The starting design is an 80-residue helical minibinder that lays its first and third helices against the flagellar protein FlbD from Bacillota. All structures and binding effects here are computed, not observed.

Target sequence: MIALTDVSGREFYLNCELIYRIDRSFDTIITLTDGKTLRVIEKETEIVEKVISYKRKIHSGFSEGEK

Starting binder: SSPAEERRRRLLYALLPIVNMVDAAFAAAKRGDEARIERLFSDMRAILRRNRPSMSPEQYAIEVEYIESTYRNVIAALRQ

Backbone model:
């Protein structure tokens, strides 16, 4: 899950596996795999960075054994 | 967008396939497919090398360590 902020300023969490594409207009538009769209205030690059950071955190959990 | 922003965008989109290839590598380990693991990590290393000019030496070292430590974990999973 990654934290995002809708255009109303409300925080929500998104399963990043549902992201199909990210487009830039005035706001950032996320199209989900089911065709629904979300409008968020985060920049495209910030969203991609959150996805990478989340995935790497999961991958590190495989290795530690102490979790 | 500025040239610096475009360089960062390009780097992030190069790194995104790497994390997805790690997912594939763990799946390959569950199947015992060592040849697939080796090809995936060879490709990940090539992506990182091609994108080295977009990184500071410190950032490049972090990315190399991520890939190599992940390789060790995937090989450990293969052996289970």
């Amino acid at each position: 899950m990654i934290a995002l902020t809708d255009v109303s300023g409300r925080e929500f969490y998104l399963n990043c596996e549902l992201i199909y594409r990210i487009d830039r207009s005035f706001d950032t538009i996320i199209t989900l795999t089911d065709g629904k769209t979300l409008r968020v205030i985060e920049k495209e690059t910030e969203i991609v960075e959150k996805v990478i950071s989340y995935k790497r955190k999961i991958h590190s959990g495989f290795s530690e054994g102490e979790k | 967008s500025s040239p610096a922003e475009e360089r960062r965008r390009r780097l992030l989109y190069a790194l995104l396939p790497i994390v997805n290839m790690v997912d594939a590598a763990f799946a390959a380990a569950k199947r015992g497919d060592e040849a697939r693991i080796e090809r995936l990590f060879s490709d990940m290393r090539a992506i990182l090398r091609r994108n080295r000019p977009s990184m500071s030496p410190e950032q490049y070292a972090i990315e190399v360590e991520y890939i190599e430590s992940t390789y060790r974990n995937v090989i450990a999973a293969l052996r289970q």

Helix 1 supplies most of the interface. At one end, binder Arg8 and Arg9 form salt bridges with target Glu49 and Glu44 respectively, while binder Leu12 and Tyr13 cover the surface around target Thr45 and Val48. Further along, binder Val19, Val22, Asp23 and Phe26 meet target Lys55, His59 and Phe62. From helix 3, binder Glu63 and Tyr66 reach target Arg56, and binder Asn73 rests against target Ser63. Below, residues belong to the binder unless marked as the target's.

## Phe26 to Tyr

With Phe26 changed to Tyr, binding is expected to stay about level with the running best, here the starting design. The helix 1 ring loses its packing against target Phe62 and only grazes target His59 and Ser63. Asn20 gains a hydrogen bond to target Lys55, which may compensate. Phe26 stays.

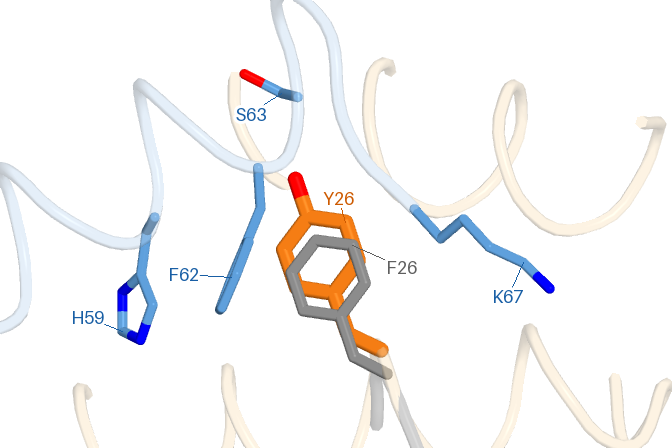
Phe26 to Tyr near target His59, Phe62, Ser63 and Lys67, with the old side chain gray, the new one orange and target residues blue. In every panel, a dashed line is a polar contact in that particular model; the description keeps to bonds found in a majority of the models.

## Asp23 to Ala

For Asp23 to Ala, the predicted outcome is a loss of affinity. This helix 1 carboxylate makes a salt bridge with target Lys55 and a hydrogen bond to target His59, whereas Ala merely rests against that histidine. Tyr66 also loses its hydrogen bond to target His59. These polar links apparently outweigh any repulsion from nearby target Glu17, and Asp23 is retained.

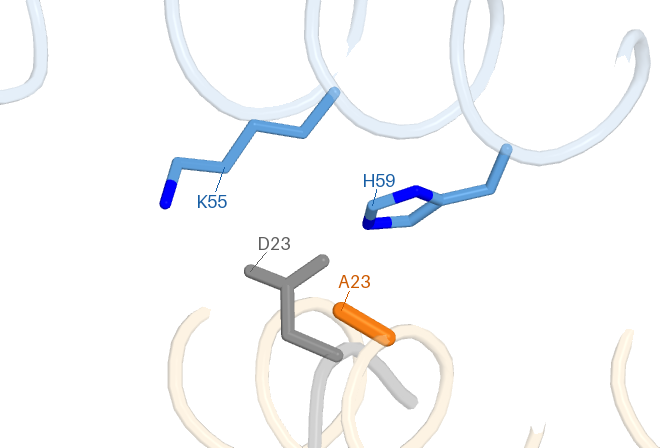
Asp23 to Ala beside target Lys55 and His59.

## Leu15 to Asp

Predicted engagement of the target drops sharply with Leu15 to Asp. Leu15 on helix 1 only brushes target Ile52 and Arg56, yet the variant has no reliable bound arrangement and is dropped. A charge in these partly nonpolar surroundings may be costly, and Asp could also destabilize the helix.

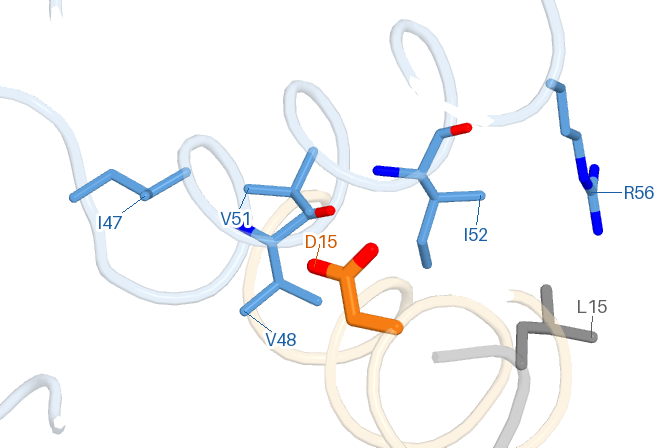
Leu15 to Asp, overlaid on the earlier pose, with target Ile47, Val48, Val51, Ile52 and Arg56.

## Tyr66 to Glu

The computed effect of Tyr66 to Glu on affinity is beneficial. On helix 3, Tyr lies against target Arg56 and hydrogen-bonds to target His59. Glu gives up that bond but keeps the packing and adds a salt bridge to the arginine, while Asn20 gains a hydrogen bond to target Lys55. A slimmer, flexible polar side chain seems to suit this basic patch. This variant becomes the running best.

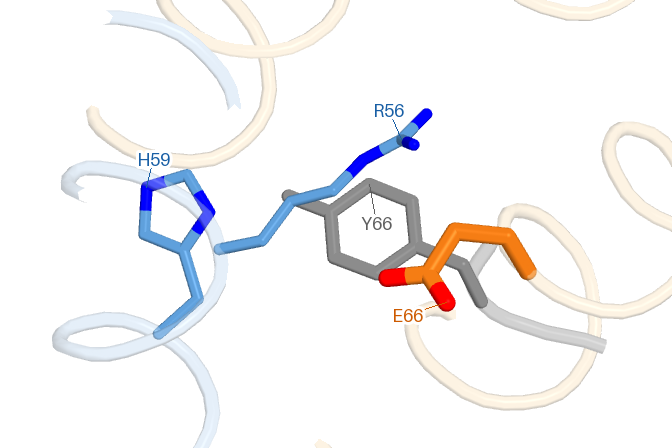
Tyr66 to Glu beside target Arg56 and His59.

## Tyr13 to Leu, Ile62 to Glu, Glu66 to Tyr

Combining Tyr13 to Leu, Ile62 to Glu and Glu66 to Tyr is predicted to give a worse binder. Leu13 loses the tyrosine's hydrogen bond to target Glu44 and its packing on target Glu44 and Val48. Tyr66 trades the salt bridge to target Arg56 for its old bond to target His59, and position 62 stays off the interface. Either interface mutation could be responsible, and none of the three is kept.

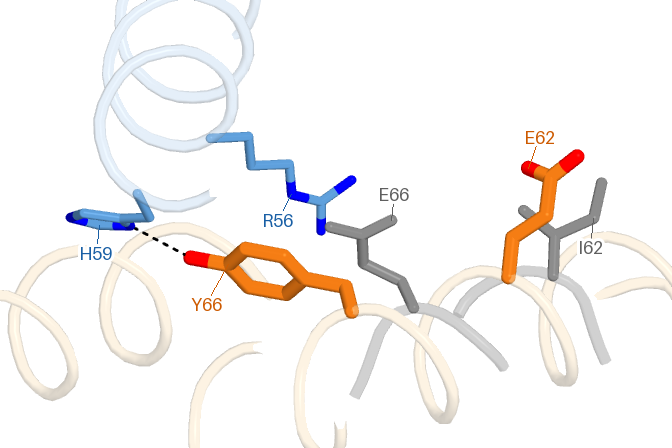
Glu66 to Tyr and Ile62 to Glu, with target Arg56 and His59.

## Arg9 to Gln, Leu12 to Ile, Gln80 to Asn

With Arg9 to Gln, Leu12 to Ile and Gln80 to Asn, binding is expected to fall below the running best. Neutral Gln9 still touches target Thr45 but cannot form the salt bridge to target Glu44. Ile12, branched nearer the backbone, keeps target Val48 and Glu49 but loses target Thr45 and Ile52. Terminal Gln80 has little contact to lose, so helix 1 is the likelier cause. The set is discarded.

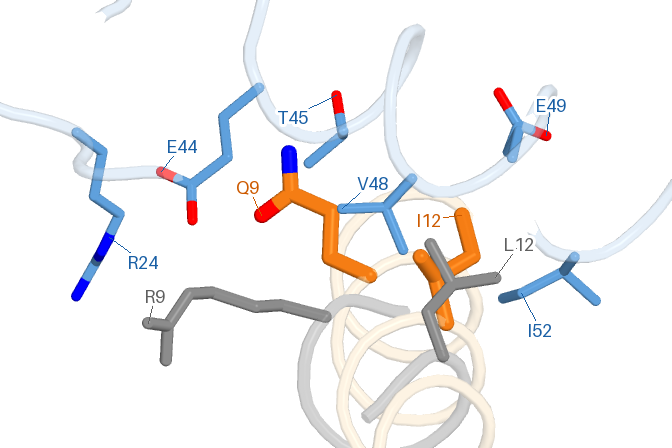
Leu12 to Ile and Arg9 to Gln among target Arg24, Glu44, Thr45, Val48, Glu49 and Ile52.

## Ser42 to Ala

For Ser42 to Ala, the prediction is essentially no change in affinity. Neither side chain makes lasting contact with the target from this helix 2 position, and the running best stands.

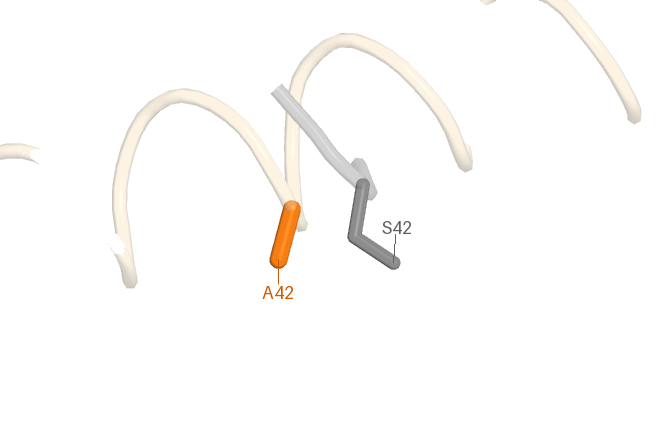
Ser42 to Ala, with no target residue close enough to draw.

## Arg9 to Phe, Phe26 to Tyr, Glu63 to Pro

Modelled engagement weakens greatly with Arg9 to Phe, Phe26 to Tyr and Glu63 to Pro. The variant cannot be placed confidently on the target and is set aside. It removes the charges that pair with target Glu44 and Arg56, and proline may distort helix 3. Tyr26 alone is roughly neutral in the starting design, so suspicion falls on the other two.

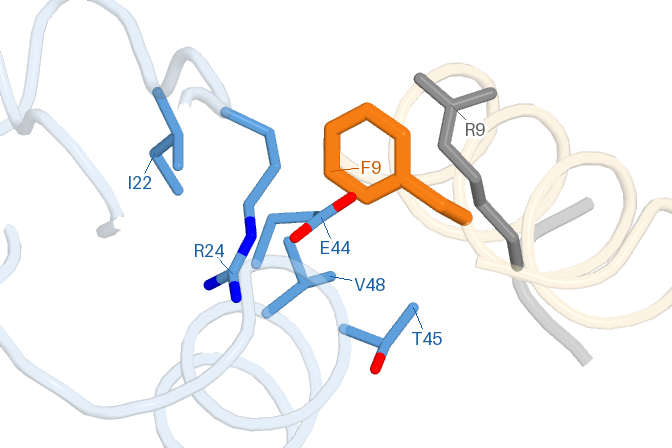
Arg9 to Phe near target Ile22, Arg24, Glu44, Thr45 and Val48.

## Val22 to Leu, Glu63 to Lys, Asn73 to Leu

The predicted effect of Val22 to Leu, Glu63 to Lys and Asn73 to Leu on affinity is strongly detrimental. No dependable complex emerges. Lys63 would face target Arg56 with a like charge, Leu73 cannot keep the hydrogen bond to target Ser63, and Leu22 might crowd target His59. Their effects cannot be separated, and none carries forward.

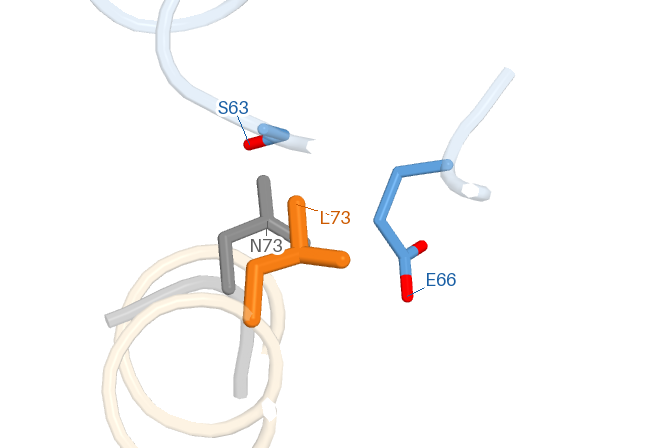
Asn73 to Leu, overlaid on the earlier pose, with the target's Ser63 and Glu66.

## Asn20 to Tyr, Glu66 to Gly, Asn73 to Glu

Asn20 to Tyr, Glu66 to Gly and Asn73 to Glu together make what is expected to be a poorer binder. Tyr20 replaces a hydrogen bond to target Lys55 with packing, Gly66 lets go of target Arg56, and Glu73 loses target Ser63. Losing these polar links plausibly explains the decline, and glycine may also loosen helix 3. The running best is unchanged.

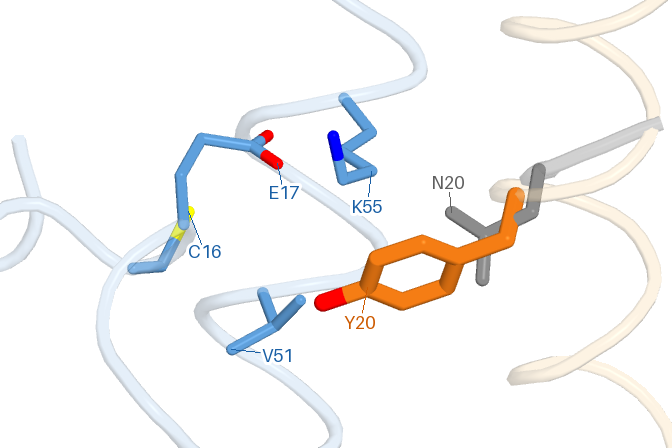
Asn20 to Tyr near target Cys16, Glu17, Val51 and Lys55.

## Arg8 to Gly, Leu16 to Arg, Val19 to Leu

With Arg8 to Gly, Leu16 to Arg and Val19 to Leu, binding is expected to fall far below the running best. The bound geometry is uncertain, but Gly8 removes the partner of target Glu49, and Arg16 puts a charge where leucine covers target Val48 and Val51. Leu19 adds bulk beside target Lys55. Any of these could contribute, and all are dropped.

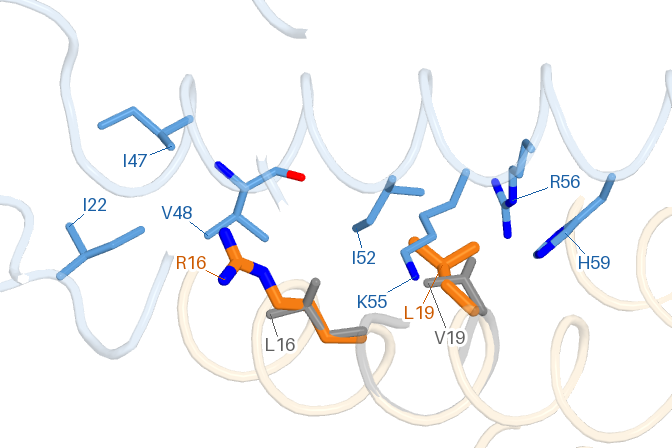
Val19 to Leu and Leu16 to Arg, overlaid on the earlier pose, with target Ile22, Ile47, Val48, Ile52, Lys55, Arg56 and His59.

## Pro17 to Arg, Ser42 to Ala, Ala77 to Val

For Pro17 to Arg, Ser42 to Ala and Ala77 to Val, the predicted outcome is a gain of affinity. The contacts explain little: positions 17 and 42 stay off the target, Val77 on helix 3 just grazes target Phe62, and Leu16 takes over from Leu12 against target Ile52. Removing a proline may steady helix 1, but no variant isolates that mutation. All three enter the new running best.

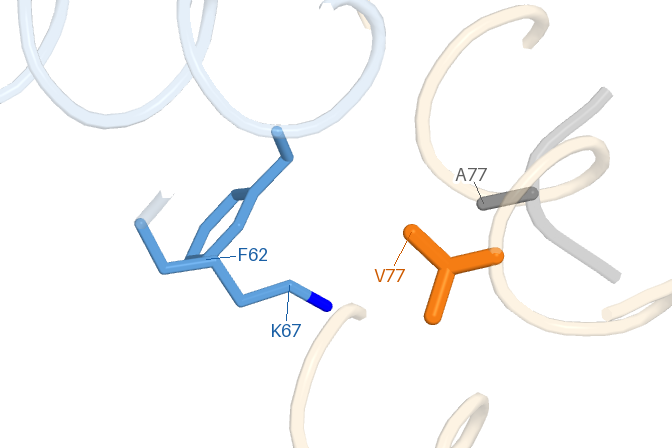
Ala77 to Val near target Phe62 and Lys67.

## Arg9 to Lys, Leu12 to Met, Phe26 to Tyr

Predicted engagement wanes with Arg9 to Lys, Leu12 to Met and Phe26 to Tyr. Lys9 keeps the salt bridge to target Glu44 but loses arginine's packing against target Glu44 and Thr45, and binder Glu66 loses its salt bridge. Met12 adds contact with target Val48, and Tyr26 hydrogen-bonds to the backbone of target His59. Those gains apparently do not compensate, and the variant is not kept.

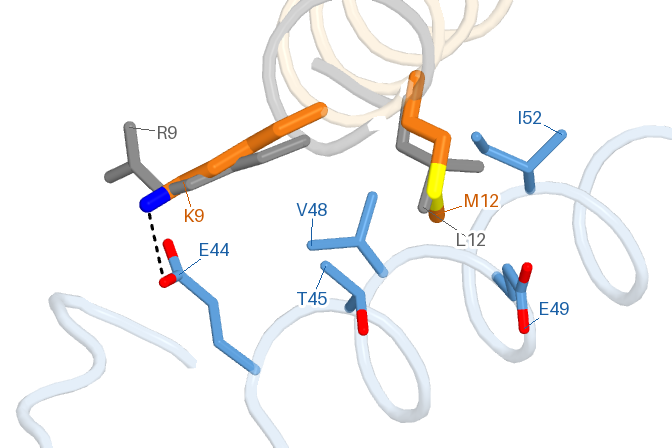
Leu12 to Met and Arg9 to Lys among target Glu44, Thr45, Val48, Glu49 and Ile52.

## Lys30 to Arg, Arg52 to Glu, Ser54 to Asn

No appreciable effect on affinity is expected from Lys30 to Arg, Arg52 to Glu and Ser54 to Asn. Position 30 loses only a glancing contact with target Phe62. The other two sit on helix 2 without steady target contacts, which probably explains why even a charge reversal is tolerated. The running best stands.

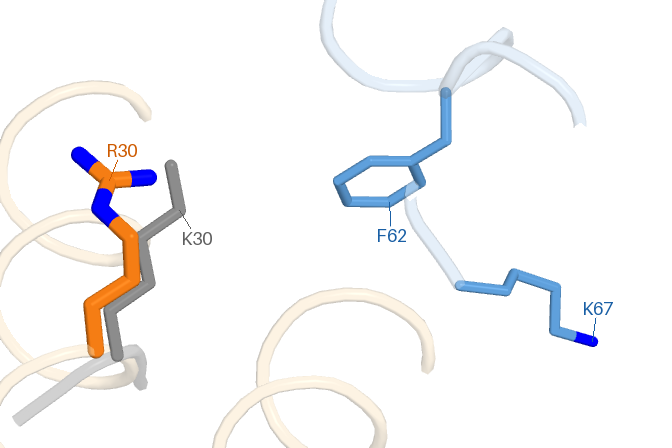
Lys30 to Arg near target Phe62 and Lys67.

## Leu16 to Pro

Leu16 to Pro is predicted to make a much worse binder. In the running best, Leu16 nestles against target Val48, Val51 and Ile52, whereas the variant finds no convincing placement. Proline probably both uncovers this patch and disrupts the main binding helix. Leucine stays.

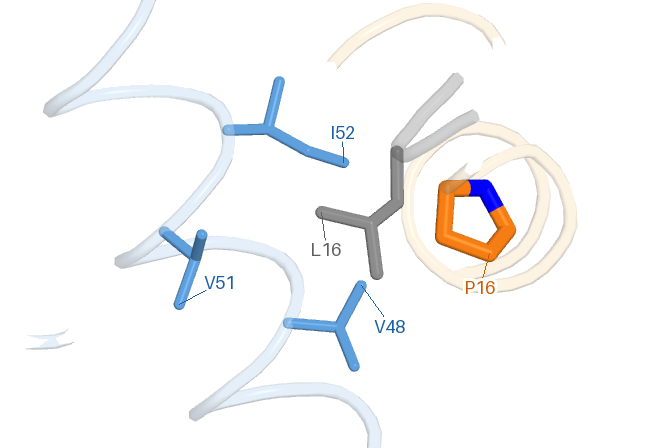
Leu16 to Pro, overlaid on the earlier pose, with target Val48, Val51 and Ile52.

## Leu16 to Glu

With Leu16 changed to Glu, binding is expected to decrease steeply. Again the complex is unreliable and the mutation is dropped. Glu is comfortable in helices, so this suggests that the nonpolar side chain itself matters: a carboxylate on that patch would shed water without finding a polar partner.

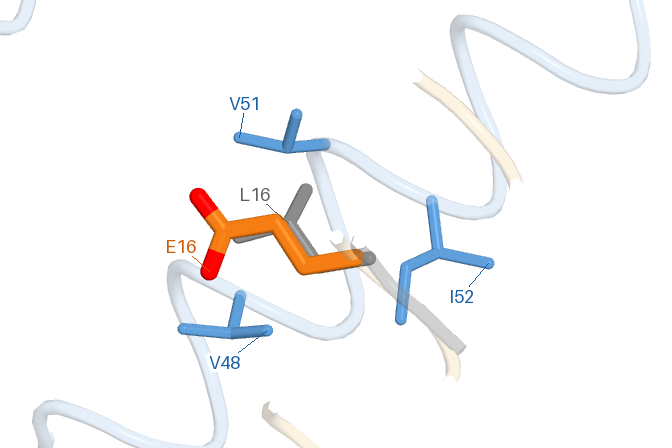
Leu16 to Glu, overlaid on the earlier pose, with target Val48, Val51 and Ile52.

## Lys30 to Leu

For Lys30 to Leu, predicted affinity is about the same. Lys30, late in helix 1, only skims target Phe62, and Leu makes no lasting contact. The extra hydrophobic surface appears to go unused, and Lys30 remains.

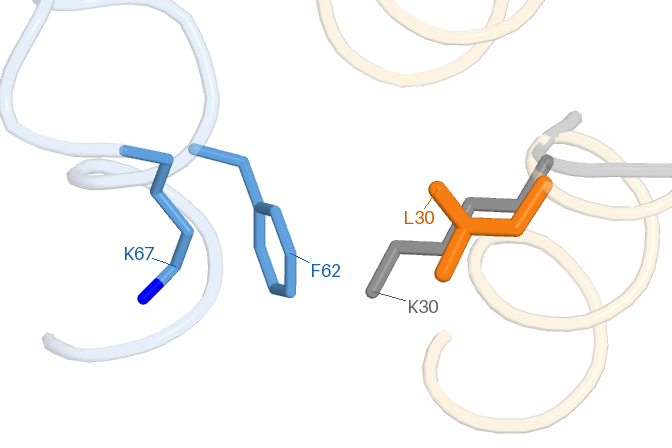
Lys30 to Leu near target Phe62 and Lys67.

## Glu66 to Gln

Modelled engagement holds roughly steady with Glu66 to Gln. Gln loses the salt bridge to target Arg56 but still lies against it. The earlier gain over Tyr may therefore owe more to size and shape than to charge. Glu66 is retained.

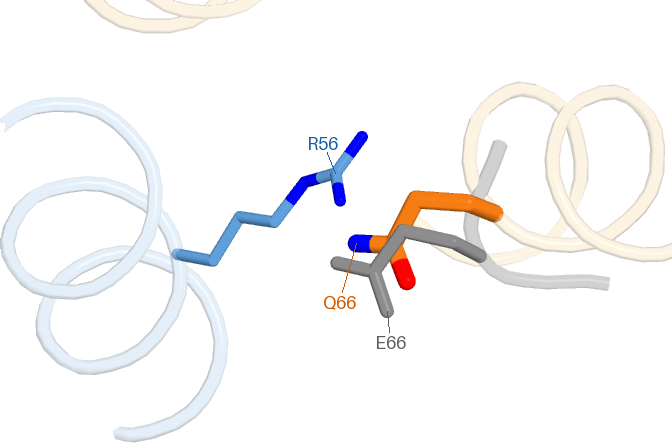
Glu66 to Gln beside target Arg56.

## The overall best design

The best design carries Pro17 to Arg, Ser42 to Ala, Tyr66 to Glu and Ala77 to Val. It is predicted to bind far better than the start, with a confidently modelled interface.

Final binder: SSPAEERRRRLLYALLRIVNMVDAAFAAAKRGDEARIERLFADMRAILRRNRPSMSPEQYAIEVEEIESTYRNVIAVLRQ

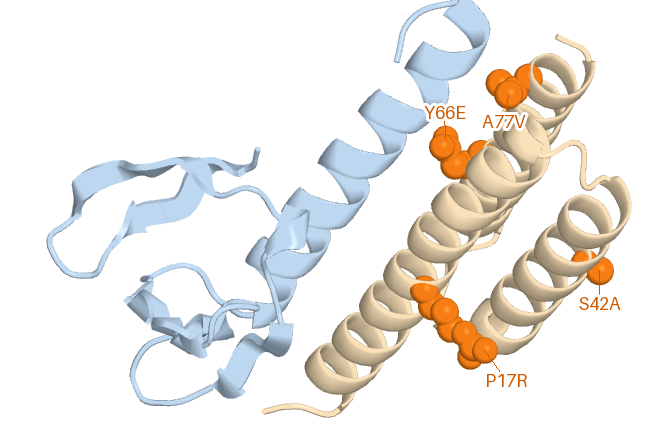
The final complex, with the target pale blue, the binder pale orange and side chains that differ from the start as orange spheres.

## What FlbD wants from a binder

The predictions favor a first helix with a nonpolar center and complementary charges on either side. Leu16 covers target Val48, Val51 and Ile52, flanked by Leu12, Leu15 and Val19. At one end, Arg8 and Arg9 pair with target Glu49 and Glu44, and Tyr13 adds packing and a hydrogen bond, although these three are tested only alongside other mutations. At the other, Asp23 supplies a carboxylate for target Lys55 and His59, supported by polar Asn20, while Val22 and Phe26 offer nonpolar surface to target His59 and Phe62.

On helix 3, they favor acidic Glu63 and a Glu or Gln at position 66 against target Arg56, with Asn73 hydrogen-bonding to target Ser63. The evidence for positions 63 and 73 also comes from combined mutations. Positions 30, 42, 52 and 54 tolerate the changes tried.

The predictions argue most clearly against acidic residues at positions 15 and 16, proline at 16 and trimming Asp23 to Ala. More tentatively, they disfavor removing or reversing the charges at positions 8, 9 and 63.